User: The target is a thioredoxin family protein from an unclassified Pseudomonas, possibly just one domain of it: MGLATATIANAEDYRQVLSSSRPVFLLFVSARCPACSQAVPLFERVAANYPEVVSMVLDCENTPRHPEVKGTPTWLIYLNGELKEAFKGLGAPEDQDQFVEDTFARYAR

The starting binder is this nanobody: QVQLQESGGGLVQAGGSLRLSCAVSGITISDVLMYWYRQAPGKQRELVAIIFRSGNTQYADSAKGRFTISRDNTKNTVYLQMDNLKPEDTAVYYCNARLGRPDYWGQGTQVTVSS

This is the structural model for those sequences.
Amino acid sequence: MGLATATIANAEDYRQVLSSSRPVFLLFVSARCPACSQAVPLFERVAANYPEVVSMVLDCENTPRHPEVKGTPTWLIYLNGELKEAFKGLGAPEDQDQFVEDTFARYAR
Amino acid sequence: QVQLQESGGGLVQAGGSLRLSCAVSGITISDVLMYWYRQAPGKQRELVAIIFRSGNTQYADSAKGRFTISRDNTKNTVYLQMDNLKPEDTAVYYCNARLGRPDYWGQGTQVTVSS
């Protein structure tokens, strides 16, 4: 699957995506999120190396509210339908490369 | 050979404080990401705090404002200062170092908060 271009429009879409047997990485972003401008290209670049992961970049204004998402960027990781991580931010710019790469490596299986 | 050893857990009354230590050998802690996780009985392991290579920190919502992750690079030791403890903080606390694959985990230290 890798980086998906689909959207989540309703509760059924959430259920379908999150029930995947593959790891599901959801990066929630918004248009007025300065940190997202660096986070999104990094996330997408690393995700391309992990086709076994269902990776999605989701715009908060076009996605139904998730109770764990209080700000952006927020990175949610699901394994077998269960939320395993809820990262509130991806670190400062100097920290993000290693953090994103290490997190993909940890959960991509 | 990487080893992580947690210490500092114990029994404490609600409202109290504890300081956990994670002594690390085999890697330099300022070169890697260091994490604290916790796992309560019957629950999944959850993130508590991260200290990045740069020294910047990040916290889970449940820990923000009450817990502080820090490190002493001369002792190669990571700390978790836990203040205003609540019964909900009762768990085994683990430190974790990310050094490619595999991950390295400590054996854990029990924290029990009584009401």
């Amino acid at each position: 699957m890798g980086l998906a271009t689909a959207t989540i429009a309703n509760a059924e879409d959430y259920r379908q995506v999150l029930s995947s047997s593959r790891p599901v990485f959801l990066l929630f972003v918004s248009a007025r999120c300065p940190a997202c401008s660096q986070a999104v290209p990094l996330f997408e670049r690393v995700a391309a190396n992990y086709p076994e992961v269902v990776s999605m970049v989701l715009d908060c204004e076009n996605t139904p509210r998730h109770p764990e998402v209080k700000g952006t960027p927020t990175w949610l990781i699901y394994l077998n339908g269960e939320l395993k991580e809820a990262f509130k931010g991806l670190g400062a710019p100097e920290d993000q490369d290693q953090f994103v790469e290490d997190t993909f490596a940890r959960y991509a299986r | 050979q990487v080893q992580l050893q947690e210490s500092g857990g114990g029994l404490v009354q609600a409202g109290g404080s504890l300081r956990l230590s994670c002594a690390v050998s085999g890697i330099t802690i300022s070169d890697v990401l260091m994490y604290w996780y916790r796992q309560a009985p019957g629950k999944q392991r959850e993130l508590v705090a991260i200290i990045f290579r740069s020294g910047n920190t990040q916290y889970a919502d449940s820990a923000k404002g009450r817990f502080t992750i820090s490190r002493d690079n001369t002792k190669n030791t990571v700390y978790l200062q836990m203040d205003n403890l609540k019964p909900e903080d009762t768990a085994v606390y683990y430190c974790n170092a990310r050094l490619g694959r595999p991950d390295y985990w400590g054996q854990g230290t029990q924290v029990t908060v009584s009401s």

How does it sit?

Advisor: The structures and outcomes here come from computation and interface scoring, not from experiment. Numbering is sequential along each chain, not by an antibody scheme.

The nanobody covers a strand, loop and helix near the target's C-terminus. Framework residues Y37, Q44, L47 and D61 meet the target's E85, E82, F87 and K88, respectively. Binder L33, I50 and F52 gather around target F99. In CDR2, S54 and N56 hydrogen-bond to target D95, and Q58 to the loop's backbone. In CDR3, N96, R98 and D103 surround target R106.

User: Each step is compared with the parent, the best design so far. What do I50->T and S54->A do?

Advisor: The result is far inferior by the score. The parent's I50 rests against target F99, and its S54 hydrogen-bonds to target D95. Losing nonpolar bulk and a hydroxyl could both matter, but the variant has no reliable pose to inspect.

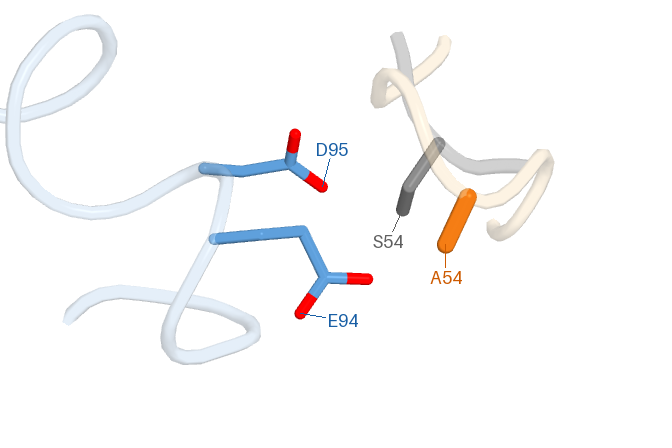
S54->A beside target E94 and D95, with the old side chain gray, the new one orange and target residues blue. Dashes in these pictures mark polar contacts in a single prediction; some don't hold up in repeat predictions, and the text doesn't count them.

User: And N56->K, Q58->D and D103->G?

Advisor: These are far inferior too, again without a trustworthy pose. They replace side chains that bond to target E94 and D95, the loop backbone and R106, so no single loss can be blamed.

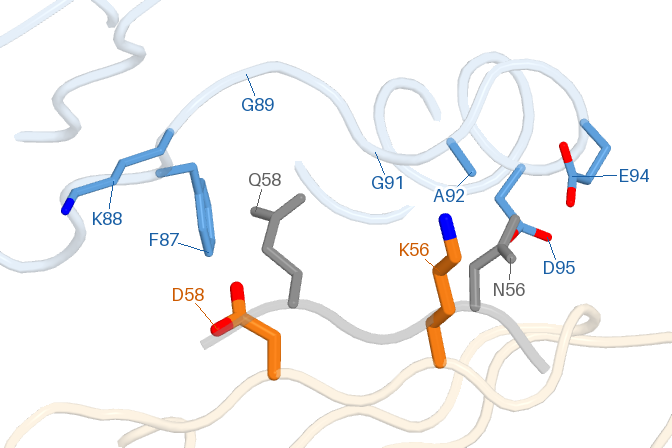
Q58->D and N56->K near target K88, G89, G91, E94 and D95.

User: What about L33->I with R98->N?

Advisor: By the score this pair is superior, and it becomes the parent. Binder N98 still lies against target R106, but no longer puts a positive charge beside it, which plausibly relieves repulsion. I33 keeps contact with target Q98 and F99, while both positions let go of target D102. Binder D61 also gains a salt bridge to target K70.

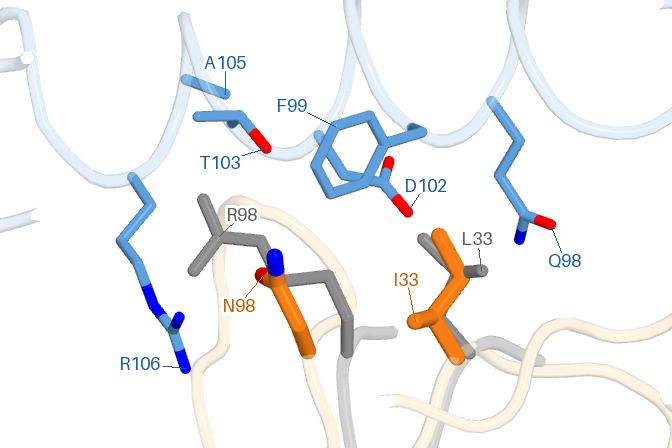
R98->N and L33->I near target Q98, F99, D102 and R106.

User: How do L99->K and P102->A fare?

Advisor: They give a superior design and are carried forward. Direct contacts explain little: binder position 99 only grazes target D102 before and after, and position 102 has no steady partner. Binder G100 gains a backbone hydrogen bond to target D102, so CDR3 may settle differently.

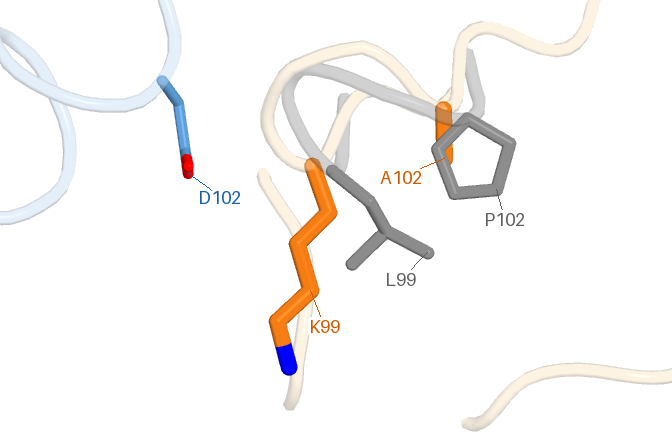
L99->K and P102->A with target D102.

User: What comes of V32->P, N56->S and T57->A?

Advisor: The score is about level, so the parent stays. Binder S56 keeps the hydrogen bond to target D95 but loses the one to E94. P32 brushes target Q98, which binder D31 and I33 now engage, and position 57 still has no lasting contact. Small gains and losses may cancel.

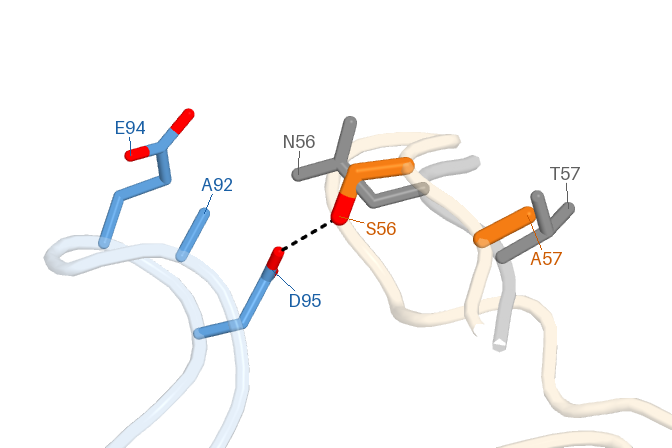
N56->S and T57->A near target A92, E94 and D95.

User: And I33->R, F52->T and Q58->Y?

Advisor: That combination scores as far inferior. Binder R33 still touches target F99, but T52 loses the ring's contacts with G91 and F99. Y58 leaves target K88 for G91, A92 and D95. The new hydrogen bonds apparently cannot make up for what is lost.

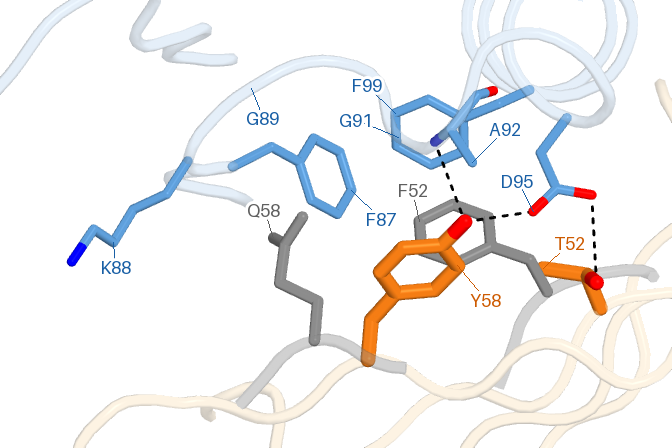
Q58->Y and F52->T near target K88, G91, A92, D95 and F99.

User: What happens with F52->L, R53->S and G100->R?

Advisor: The design is inferior to the parent. Binder S53 gains hydrogen bonds to target Q98, and R100 reaches target Y50, D102 and A105. However, L52 no longer touches target G91, and binder Q58 loses target K88, suggesting a poorer fit along the loop.

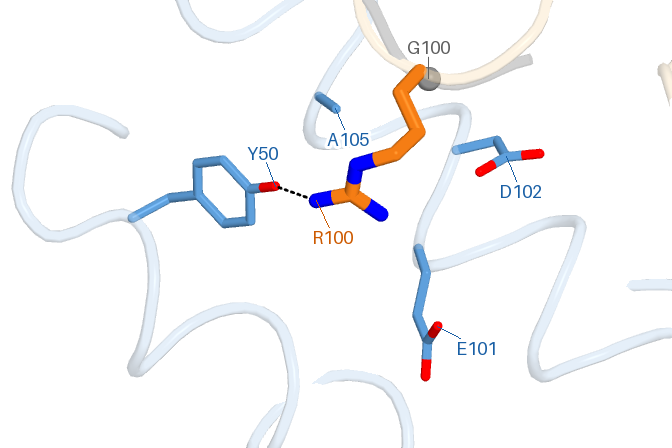
G100->R near target Y50, D102 and A105.

User: Suppose G100->R comes with N56->S instead?

Advisor: That leaves the score essentially unchanged, and neither is kept. Binder R100 retains the backbone bond to target D102, lies along D102 and A105, and hydrogen-bonds to target Y50, while S56 gives up target E94. Arginine appears tolerated here, pointing to the CDR2 substitutions as the previous step's problem.

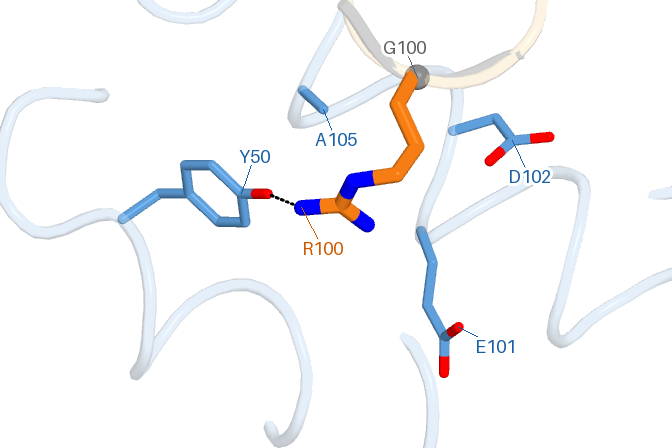
G100->R with target Y50, E101, D102 and A105.

User: What about F52->D and D103->G?

Advisor: The score marks this pair as far inferior. Binder D52 loses target G91 and F99 and sets a negative charge beside the acidic E94 and D95. G103 cannot form the salt bridge to target R106. Both changes look electrostatically costly.

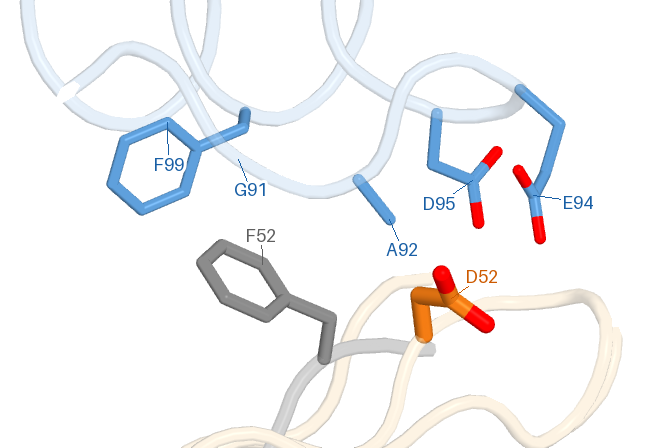
F52->D near target G91, E94, D95 and F99.

User: How about N56->L, Y59->G and D103->N?

Advisor: Far inferior by the score. Binder L56 cannot make the side-chain hydrogen bonds to target E94 and D95, and G59 drops a faint contact with K88, which binder Q58 also loses. N103 still touches target R106 but, being neutral, forms no salt bridge.

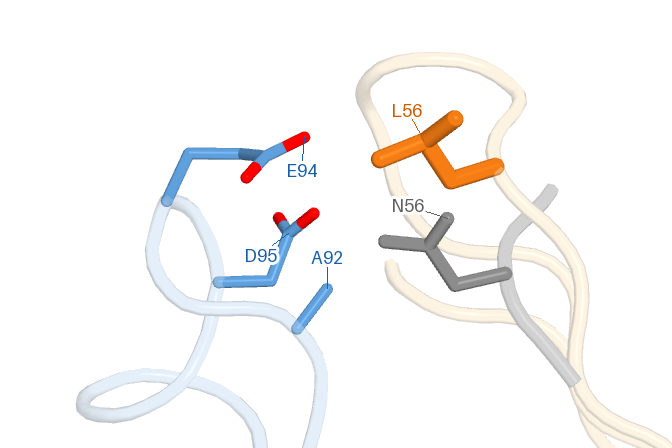
N56->L near target A92, E94 and D95.

User: And Y35->W with F52->N?

Advisor: This variant comes out inferior. Binder W35 sits more closely on target F87 and F99 than the tyrosine does, but N52 keeps only target D95, losing G91 and F99. A larger ring at 35 does not seem to substitute for the one at 52.

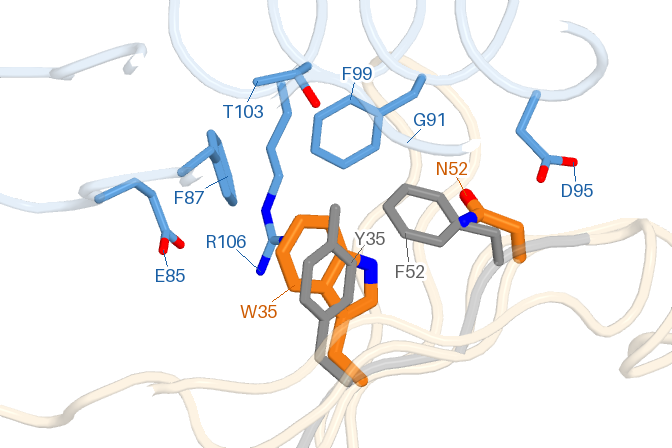
Y35->W and F52->N near target F87, G91, D95 and F99.

User: What do F52->Y and S54->Y give?

Advisor: A far inferior design. Binder Y52 keeps target F99 and hydrogen-bonds to D102, but leaves G91. Y54 lies on target A92 and E94 without serine's hydrogen bonds to E94 and D95, and binder N56 loses its bonds there too. The added bulk may disrupt that polar network.

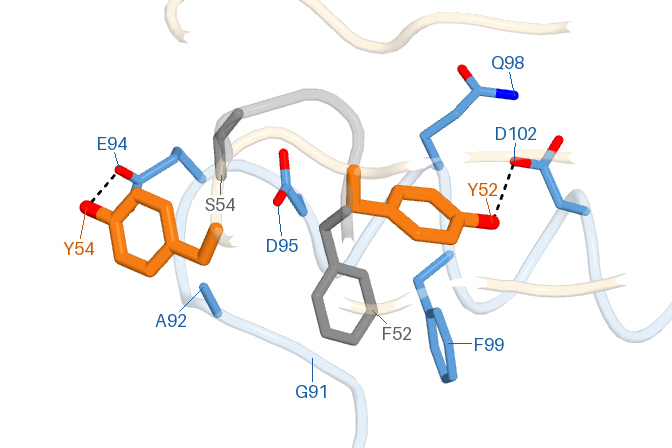
F52->Y and S54->Y near target A92, E94, D95, F99 and D102.

User: What about I50->V and N98->V?

Advisor: By the score they are inferior. Binder V50, one carbon shorter, no longer reaches target F87. V98 keeps target R106 and adds D102, so the shortening is the more visible loss, though valine may also suit those charged neighbours poorly.

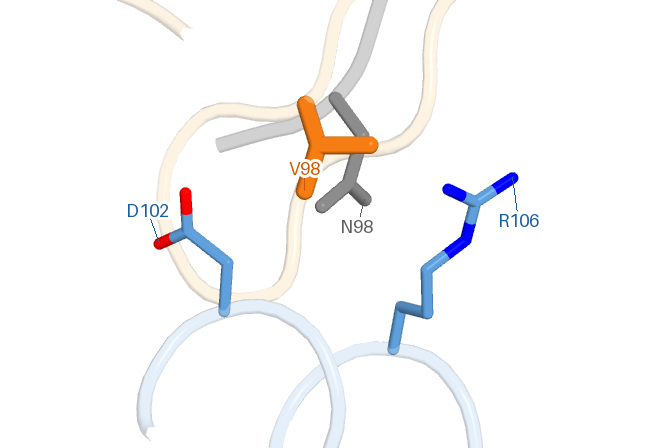
N98->V beside target D102 and R106.

User: How do F52->G and N96->P turn out?

Advisor: They are inferior as well. Binder G52 loses target G91 and F99, and P96 touches target R106 without asparagine's hydrogen bond. Binder L47 and I50 also come off target F87, so the disturbance seems to spread.

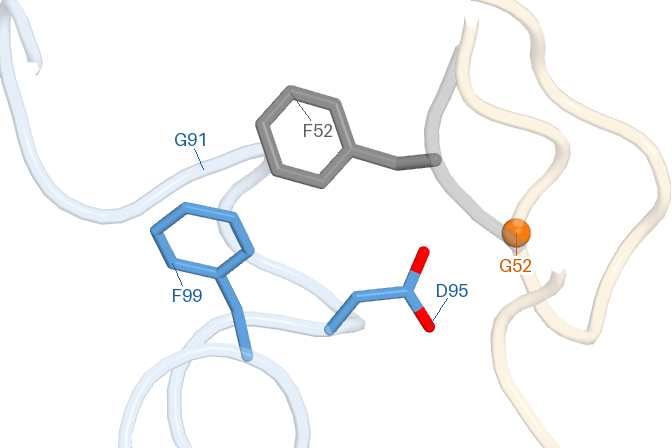
F52->G near target G91, D95 and F99.

User: And Y35->W, Q58->I and G100->K?

Advisor: The outcome is far inferior, with no dependable pose. Isoleucine cannot reproduce binder Q58's side-chain hydrogen bond to the backbone of target K88. That is one possible cause, but the other substitutions cannot be cleared.

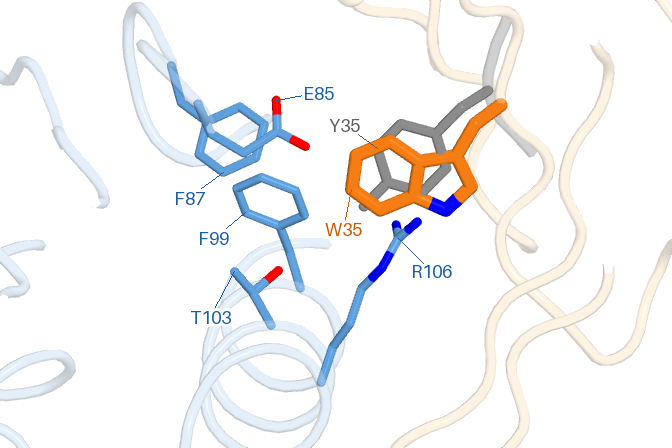
Y35->W near target E85, F87, F99 and R106.

User: What if F52->L and R53->S are joined by N98->V?

Advisor: That set is far inferior by the score. As before, binder L52 loses target G91 while S53 bonds to target Q98, and V98 stays on target R106. The drop exceeds that with G100->R as the third substitution, perhaps because binder Y37 also loses its packing against target E85.

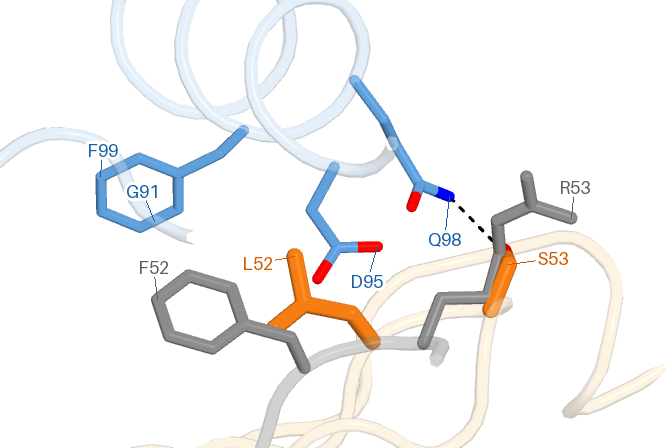
F52->L and R53->S near target G91, D95, Q98 and F99.

User: What about N96->Q, N98->P and D103->S?

Advisor: The variant scores as far inferior. Binder Q96 and S103 only skim target R106, losing a hydrogen bond and a salt bridge, and P98 shifts to target D102. A new salt bridge from binder R101 to target E52 apparently does not offset releasing R106.

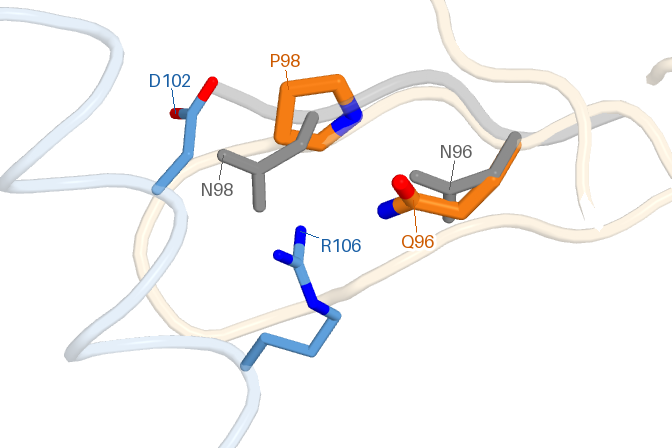
N98->P and N96->Q near target D102 and R106, with the old binder laid onto the new pose.

User: And V32->P, N56->Y and G100->R?

Advisor: This design is superior by the score and becomes the parent. Binder Y56 trades hydrogen bonds to target E94 and D95 for packing on G91 and A92, whose exposed loop surface may suit a flat ring. R100 adds contact with target D102 and A105, P32 brushes target Q98, and binder Q58 moves its backbone partner from K88 to G89. V32->P and G100->R each appear in level designs alongside N56->S, which hints that the tyrosine matters without isolating it.

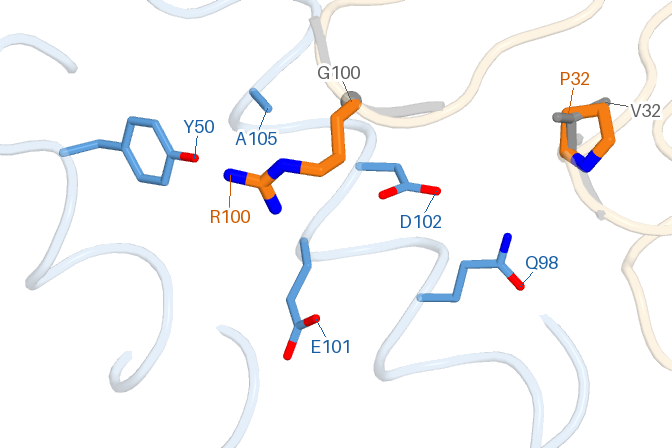
G100->R and V32->P near target Y50, Q98, D102 and A105.

User: Which design is best overall, and what does this target want?

Advisor: The best is that last one: QVQLQESGGGLVQAGGSLRLSCAVSGITISDPIMYWYRQAPGKQRELVAIIFRSGYTQYADSAKGRFTISRDNTKNTVYLQMDNLKPEDTAVYYCNANKRRADYWGQGTQVTVSS

It carries V32->P, L33->I, N56->Y, R98->N, L99->K, G100->R and P102->A. It is far superior to the start by the score, with a confidently predicted interface, though real binding remains unknown.

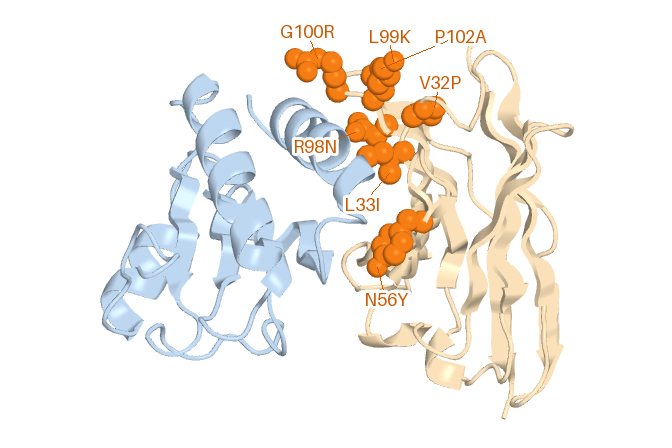
The whole final complex, with the target pale blue, the binder pale orange and side chains that differ from the start as orange spheres.

The predictions favor nonpolar cover over target F87 and F99, supplied by binder I33, Y35, L47, I50 and F52. Phenylalanine at 52 spans target G91 and F99, and every design replacing it is inferior, although always with other substitutions.

Along the target's loop and the start of its helix, they favor glutamine at binder 58 for backbone hydrogen bonds, a small serine at 54 for target D95, and tyrosine at 56 over target G91 and A92. Framework Y37, Q44 and D61 supply polar partners for target E85, E82 and K88.

Around target R106, they favor an aspartate at binder 103, a hydrogen-bonding asparagine at 96 and a neutral asparagine at 98, with arginine at 100 accommodated over target D102 and A105. The predictions argue against an acid at binder 52 beside target E94 and D95, a positive charge at 98 beside R106, shrinking the side chains at 50 or 52, and giving up the salt bridge from 103.